User: The target is insulin-like growth factor binding protein 7: GPSIVTPPKDIWNVTGAKIYMSCEVLGVPTPVLTWNKILRGQYGVQRLELLPGDRDNLAIQTRGGPEKHEVTGWVLISPLSKEDAGEYECHASNSKGEATASARITVVDALQEIP

The starting design is a 66-residue minibinder: DYFFYAETNPFYLFGIKARGVRARLNPDTKLVKLRYKIEVDGKIRDKVVTMTEDDFRRMVRDQMAQ

Folding the sequences together gives this model.
Amino acid sequence: GPSIVTPPKDIWNVTGAKIYMSCEVLGVPTPVLTWNKILRGQYGVQRLELLPGDRDNLAIQTRGGPEKHEVTGWVLISPLSKEDAGEYECHASNSKGEATASARITVVDALQEIP
Amino acid sequence: DYFFYAETNPFYLFGIKARGVRARLNPDTKLVKLRYKIEVDGKIRDKVVTMTEDDFRRMVRDQMAQ
């Protein structure tokens, strides 16, 4: 099945910042790469798929194609807000299986910082 | 492959009224994928959420107990 070559990494930053989270996957057939936000609540773990236009401050980009068997995806968030904090999952799937890797975004209020 | 569709009126997800809720069970993964719409500030937003079949059944049961 697919494999994750470069997993996303944990990010922390202040409100108002611009951040990028990336993931690189390989597979034959070429995998479909999607991003989920992991929500934990009274009904267990729920994976909310990130979709274009979902939030004004969030964009999804994907590069690669079927001929290369490699796909890279990005989640771009600007400006970063407290709502963006949480666990994010890179999900790769094809007819042969799936693979996932997760990373956490931590957001600190910029108004709290006095050097 | 198994799937079923559930359409309920009204149905609430994460405290927000959900419209056009459709649920599909993937028998290989035993996960339910829910597709629905919400209205925020006059705009319709599509949502896709995945959860286990057990969690989905608990959520539906709680909605029907209202």

Where do they meet?

Reply: The binder's third strand pairs with a target strand, with backbone hydrogen bonds from V48 and T50 to target E49 and R47, respectively. Binder R45 hydrogen-bonds to the backbone of target G53, and K47 forms a salt bridge with target D54. The binder's second helix rests against Y43 in a target loop. All structures and effects discussed here come from computation, with no experimental testing.

User: Binder V49, on the third strand, touches target Q46 and L48. What does V49L do?

Reply: It brings a large predicted gain and becomes the best design so far. Leucine touches the same residues, so its extra carbon probably fills the space between them more snugly.

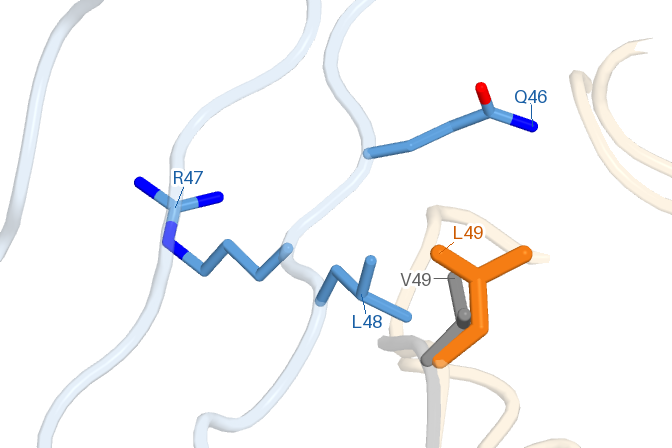
V49L beside target Q46, R47 and L48, with the old side chain gray, the new one orange and target residues blue. Each close-up shows one of several predicted models, with close polar atoms joined by dashes; only those that persist from model to model count as bonds in the text.

User: Binder M51, on that strand, contacts target Q46, while D55, on the second helix, contacts target Y43. What about M51F with D55N?

Reply: This mutant ranks far lower. Both contacts persist and N55 adds a hydrogen bond to Y43's backbone, but binder F14 loses touch with Q46. The rigid ring may crowd that area, though the pair cannot separate the mutations' effects.

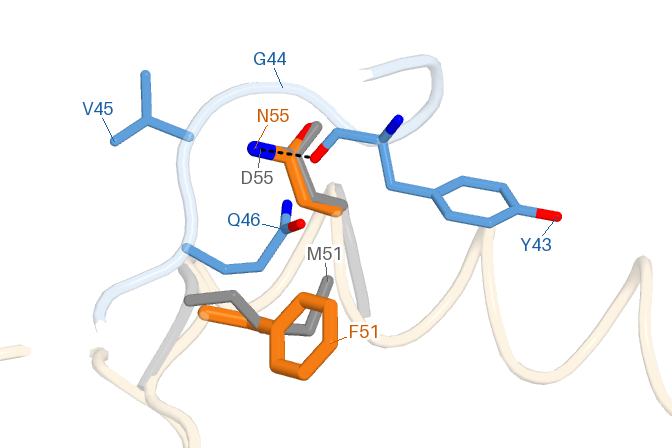
M51F and D55N with target Y43, G44, V45 and Q46.

User: Binder D62, on the second helix, lies against target Y43 and hydrogen-bonds to it. How does D62L fare?

Reply: Predicted binding is sharply reduced, and the mutant cannot be placed reliably on the target. Leucine's side chain cannot form that hydrogen bond, a plausible cause.

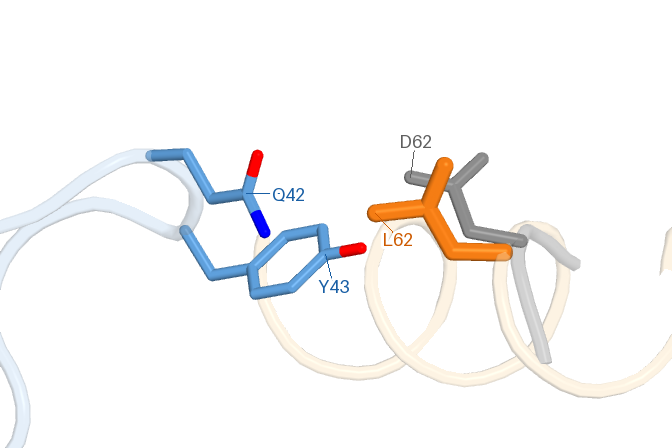
D62L laid onto the earlier design's pose, near target Q42 and Y43.

User: Binder M59, on the same helix, also touches Y43. What happens with M59Q?

Reply: The predicted loss is large, with no dependable bound structure. A polar amide probably suits the tyrosine ring less well than methionine's hydrophobic chain.

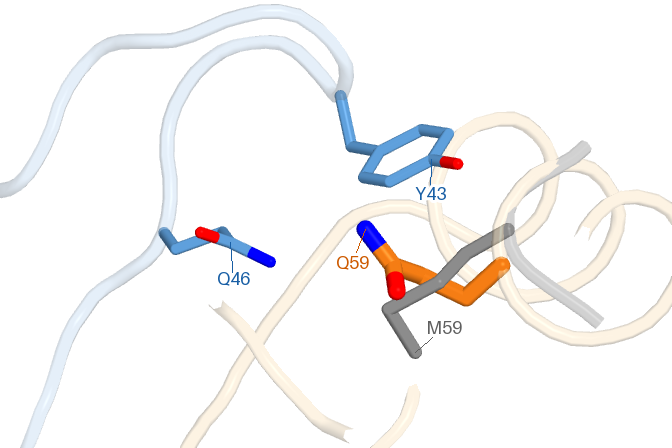
M59Q overlaid on the earlier pose, with target Y43 and Q46.

User: Binder L49 sits against target Q46 and L48. What does L49S do?

Reply: It is predicted to destabilize the complex greatly. Serine reaches only Q46, binder M51 loses Q46, and binder F14 trades target L39 for G41. A small polar residue likely leaves a gap that unsettles its neighbors.

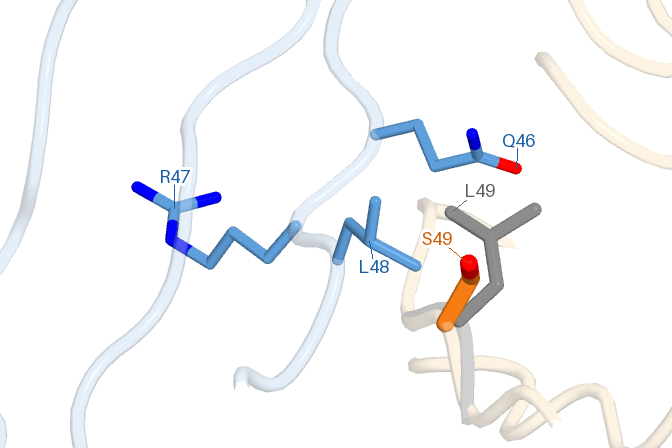
L49S beside target Q46, R47 and L48.

User: And M59E, where the binder's methionine meets target Y43?

Reply: The predicted effect is strongly negative, and the binding geometry is uncertain. Both glutamine and glutamate fare badly, suggesting that lost hydrophobic packing matters regardless of charge.

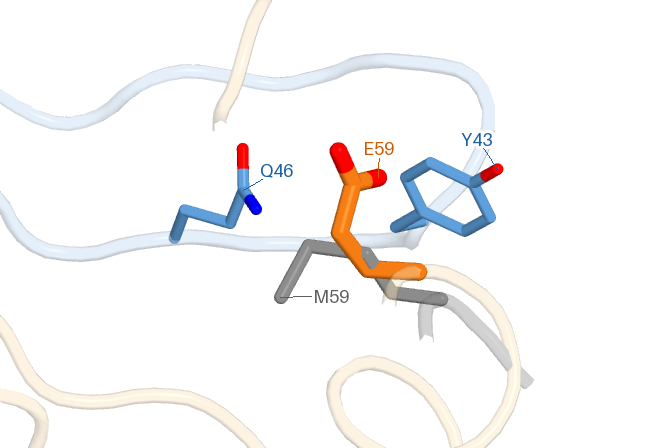
M59E overlaid on the earlier pose, with target Y43 and Q46.

User: What if D62F replaces the binder aspartate that hydrogen-bonds to Y43?

Reply: The mutant ranks far lower, without a trustworthy placement. An aromatic ring apparently substitutes no better than leucine for a small hydrogen-bond acceptor.

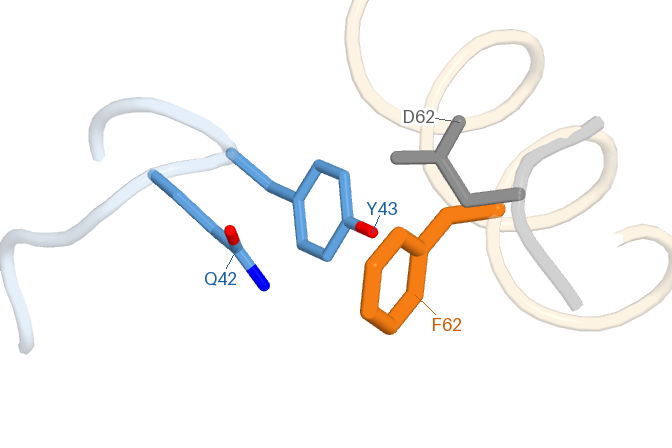
D62F superimposed on the earlier pose, near target Q42 and Y43.

User: How about L49Y, at the binder leucine touching target Q46 and L48?

Reply: That gives a large predicted loss. Tyrosine keeps both contacts and reaches target L39, which binder F14 no longer touches. The ring may displace its neighbor. Leucine seems to fit between valine and serine, which are too small, and tyrosine, which is too bulky.

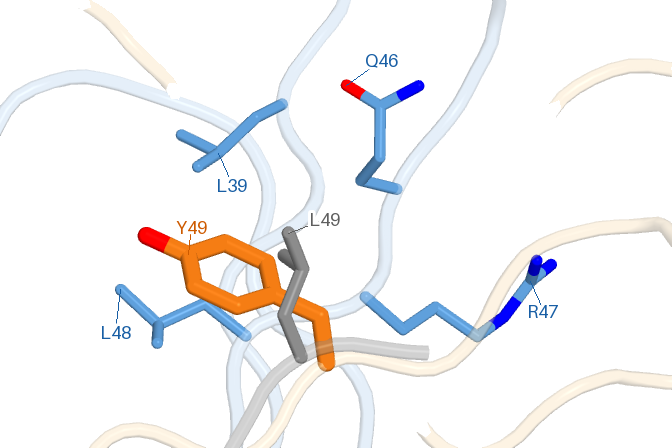
L49Y among target L39, Q46, R47 and L48.

User: Binder R58, on the second helix, touches target Y43 and hydrogen-bonds to the backbone of Q42. What does R58Y do?

Reply: Predicted binding is reduced. Tyrosine still meets Y43 but loses the backbone bond, while binder D62 gains a hydrogen bond to Q42. Arginine's long, flexible donor probably suits this loop better.

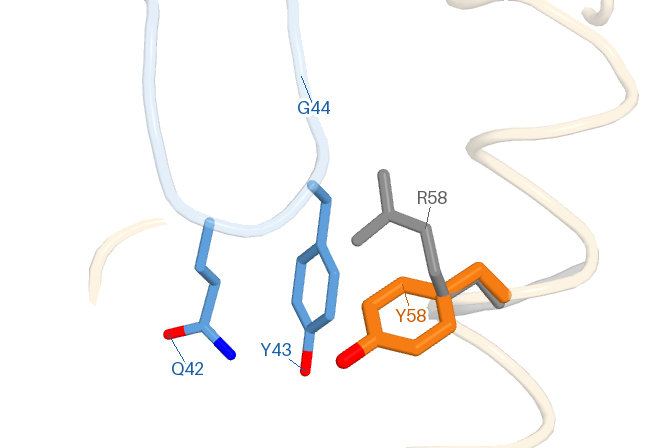
R58Y with target Q42, Y43 and G44.

User: Among the binder's loop residues, F11 has no persistent target contact, and F14 touches target L39 and Q46. What about F11L with F14L?

Reply: Predicted binding is improved, and both join V49L in the best design so far. L11 still lacks a regular partner, while L14 touches target L39 and L48. Gathering leucines together may improve hydrophobic packing, but neither mutation can be credited alone.

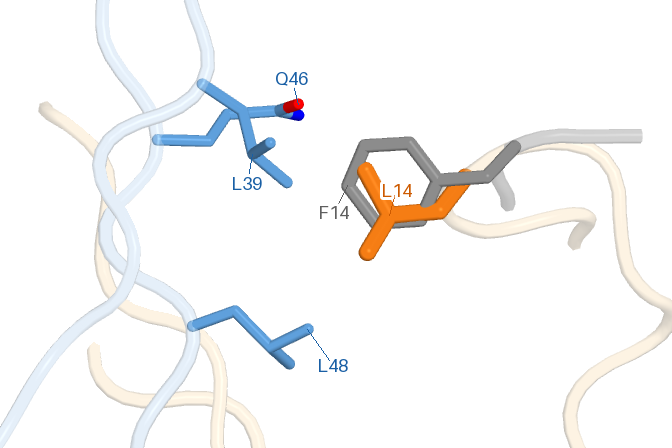
F14L beside target L39, Q46 and L48.

User: Binder D55 and D62 both contact target Y43, with D62 supplying a hydrogen bond. How does D55Y with D62I compare?

Reply: It ranks far lower, and no reliable bound arrangement emerges. Losing the hydrogen bond would fit the other D62 mutants, although the bulky Y55 could contribute.

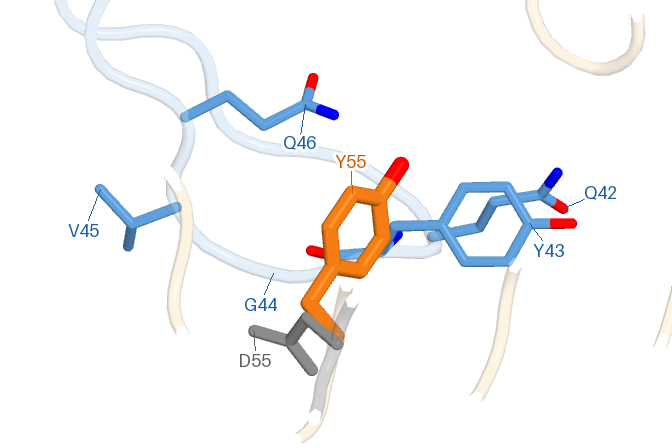
D55Y overlaid on the earlier pose, with target Q42, Y43, G44, V45 and Q46.

User: Binder F4, on the first helix, makes no consistent contact with the target. What does F4R do?

Reply: The predicted effect is positive, so F4R enters the best design so far. Arginine has no lasting target contact either, so the contacts leave this gain unexplained.

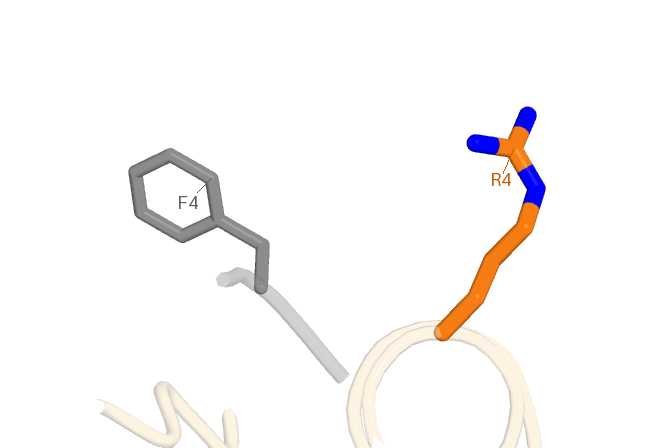
F4R with the old binder laid onto the new pose and no target residue close enough to draw.

User: What about D55N alone, where the binder's aspartate touches target Y43?

Reply: Predicted binding is essentially unchanged, and D55 stays. Asparagine keeps the contact and hydrogen-bonds to Y43's backbone without evident benefit. This points to M51F as the problem in the earlier pair, although the surrounding design now differs.

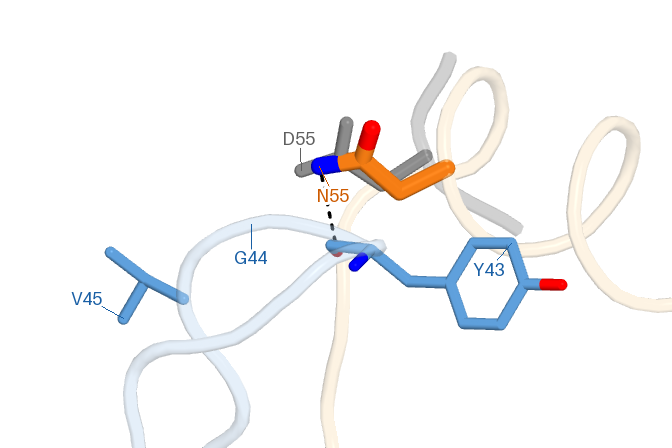
D55N beside target Y43, G44 and V45.

User: Binder Y36, on the second strand, only grazes target L48. How does Y36N fare?

Reply: It shows a large predicted loss. Asparagine makes no sustained target contact, but so slight a change hardly explains the result. The tyrosine may support the binder's own fold.

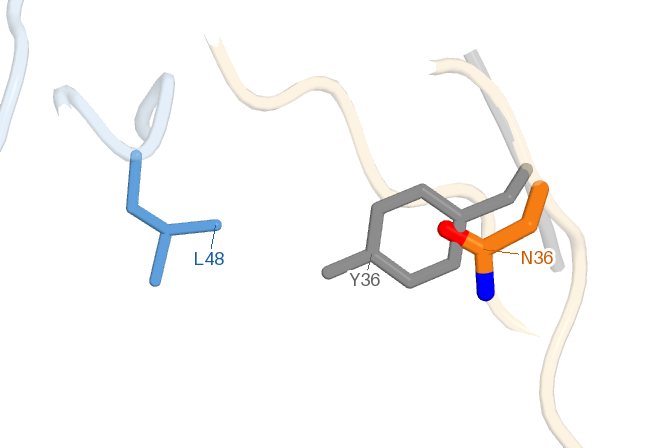
Y36N near target L48.

User: And D55L, at the binder aspartate resting on target Y43?

Reply: It is predicted to destabilize the complex substantially. Leucine touches target Y43, G44 and Q46, but binder R58 loses its bond to Q42, and both R58 and D62 stop packing against Y43. Its added contacts seem to disturb how the helix holds the loop.

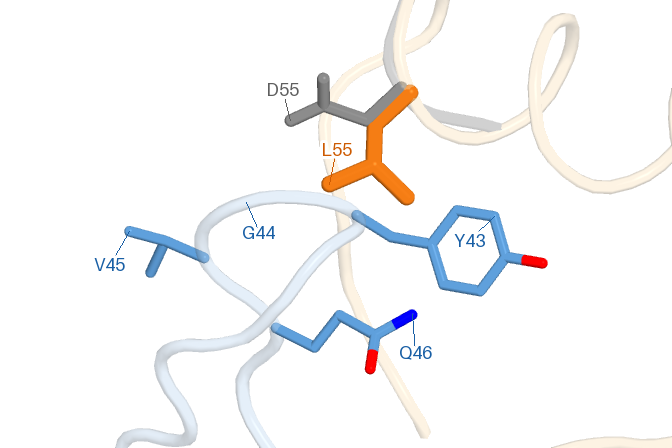
D55L with target Y43, G44, V45 and Q46.

User: Binder T29, in a loop, lightly brushes target E98. What does T29K do?

Reply: The mutant ranks about the same and is not carried forward. Lysine forms a salt bridge with E98, perhaps offset by the cost of shedding water and restraining a flexible side chain.

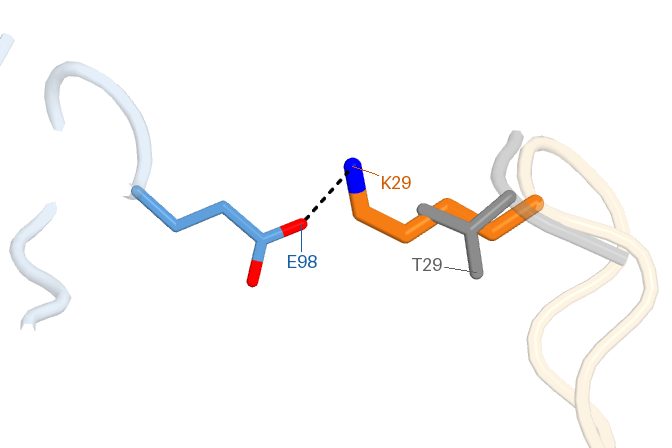
T29K beside target E98.

User: Which design is best overall?

Reply: The one carrying F4R, F11L, F14L and V49L ranks far higher than the start and has a confidently predicted interface: DYFRYAETNPLYLLGIKARGVRARLNPDTKLVKLRYKIEVDGKIRDKVLTMTEDDFRRMVRDQMAQ

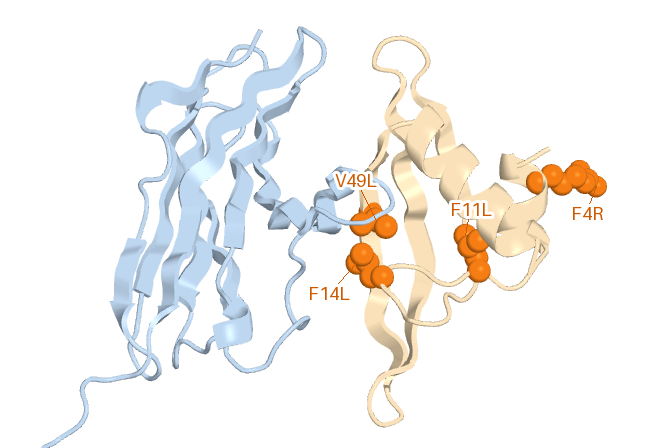
The whole final complex, with the target pale blue, the binder pale orange and side chains that differ from the start as orange spheres.

User: What does this target want from a binder?

Reply: The predictions favor strand pairing through binder V48 and T50, backed by medium-sized hydrophobic side chains. Leucine is preferred at 49, against target Q46 and L48, and methionine probably suits 51. They also favor keeping Y36, leucines at 11 and 14 taken together, and, for unclear reasons, arginine at 4.

Around target Y43, they favor aspartate or asparagine at binder position 55, hydrogen-bonding arginine at 58, hydrophobic methionine at 59 and an aspartate acceptor at 62. They argue against tiny or bulky residues at 49, polar ones at 59, and hydrophobic ones at 55 or 62. Extra contacts alone bring no assured predicted gain, especially when they displace existing ones.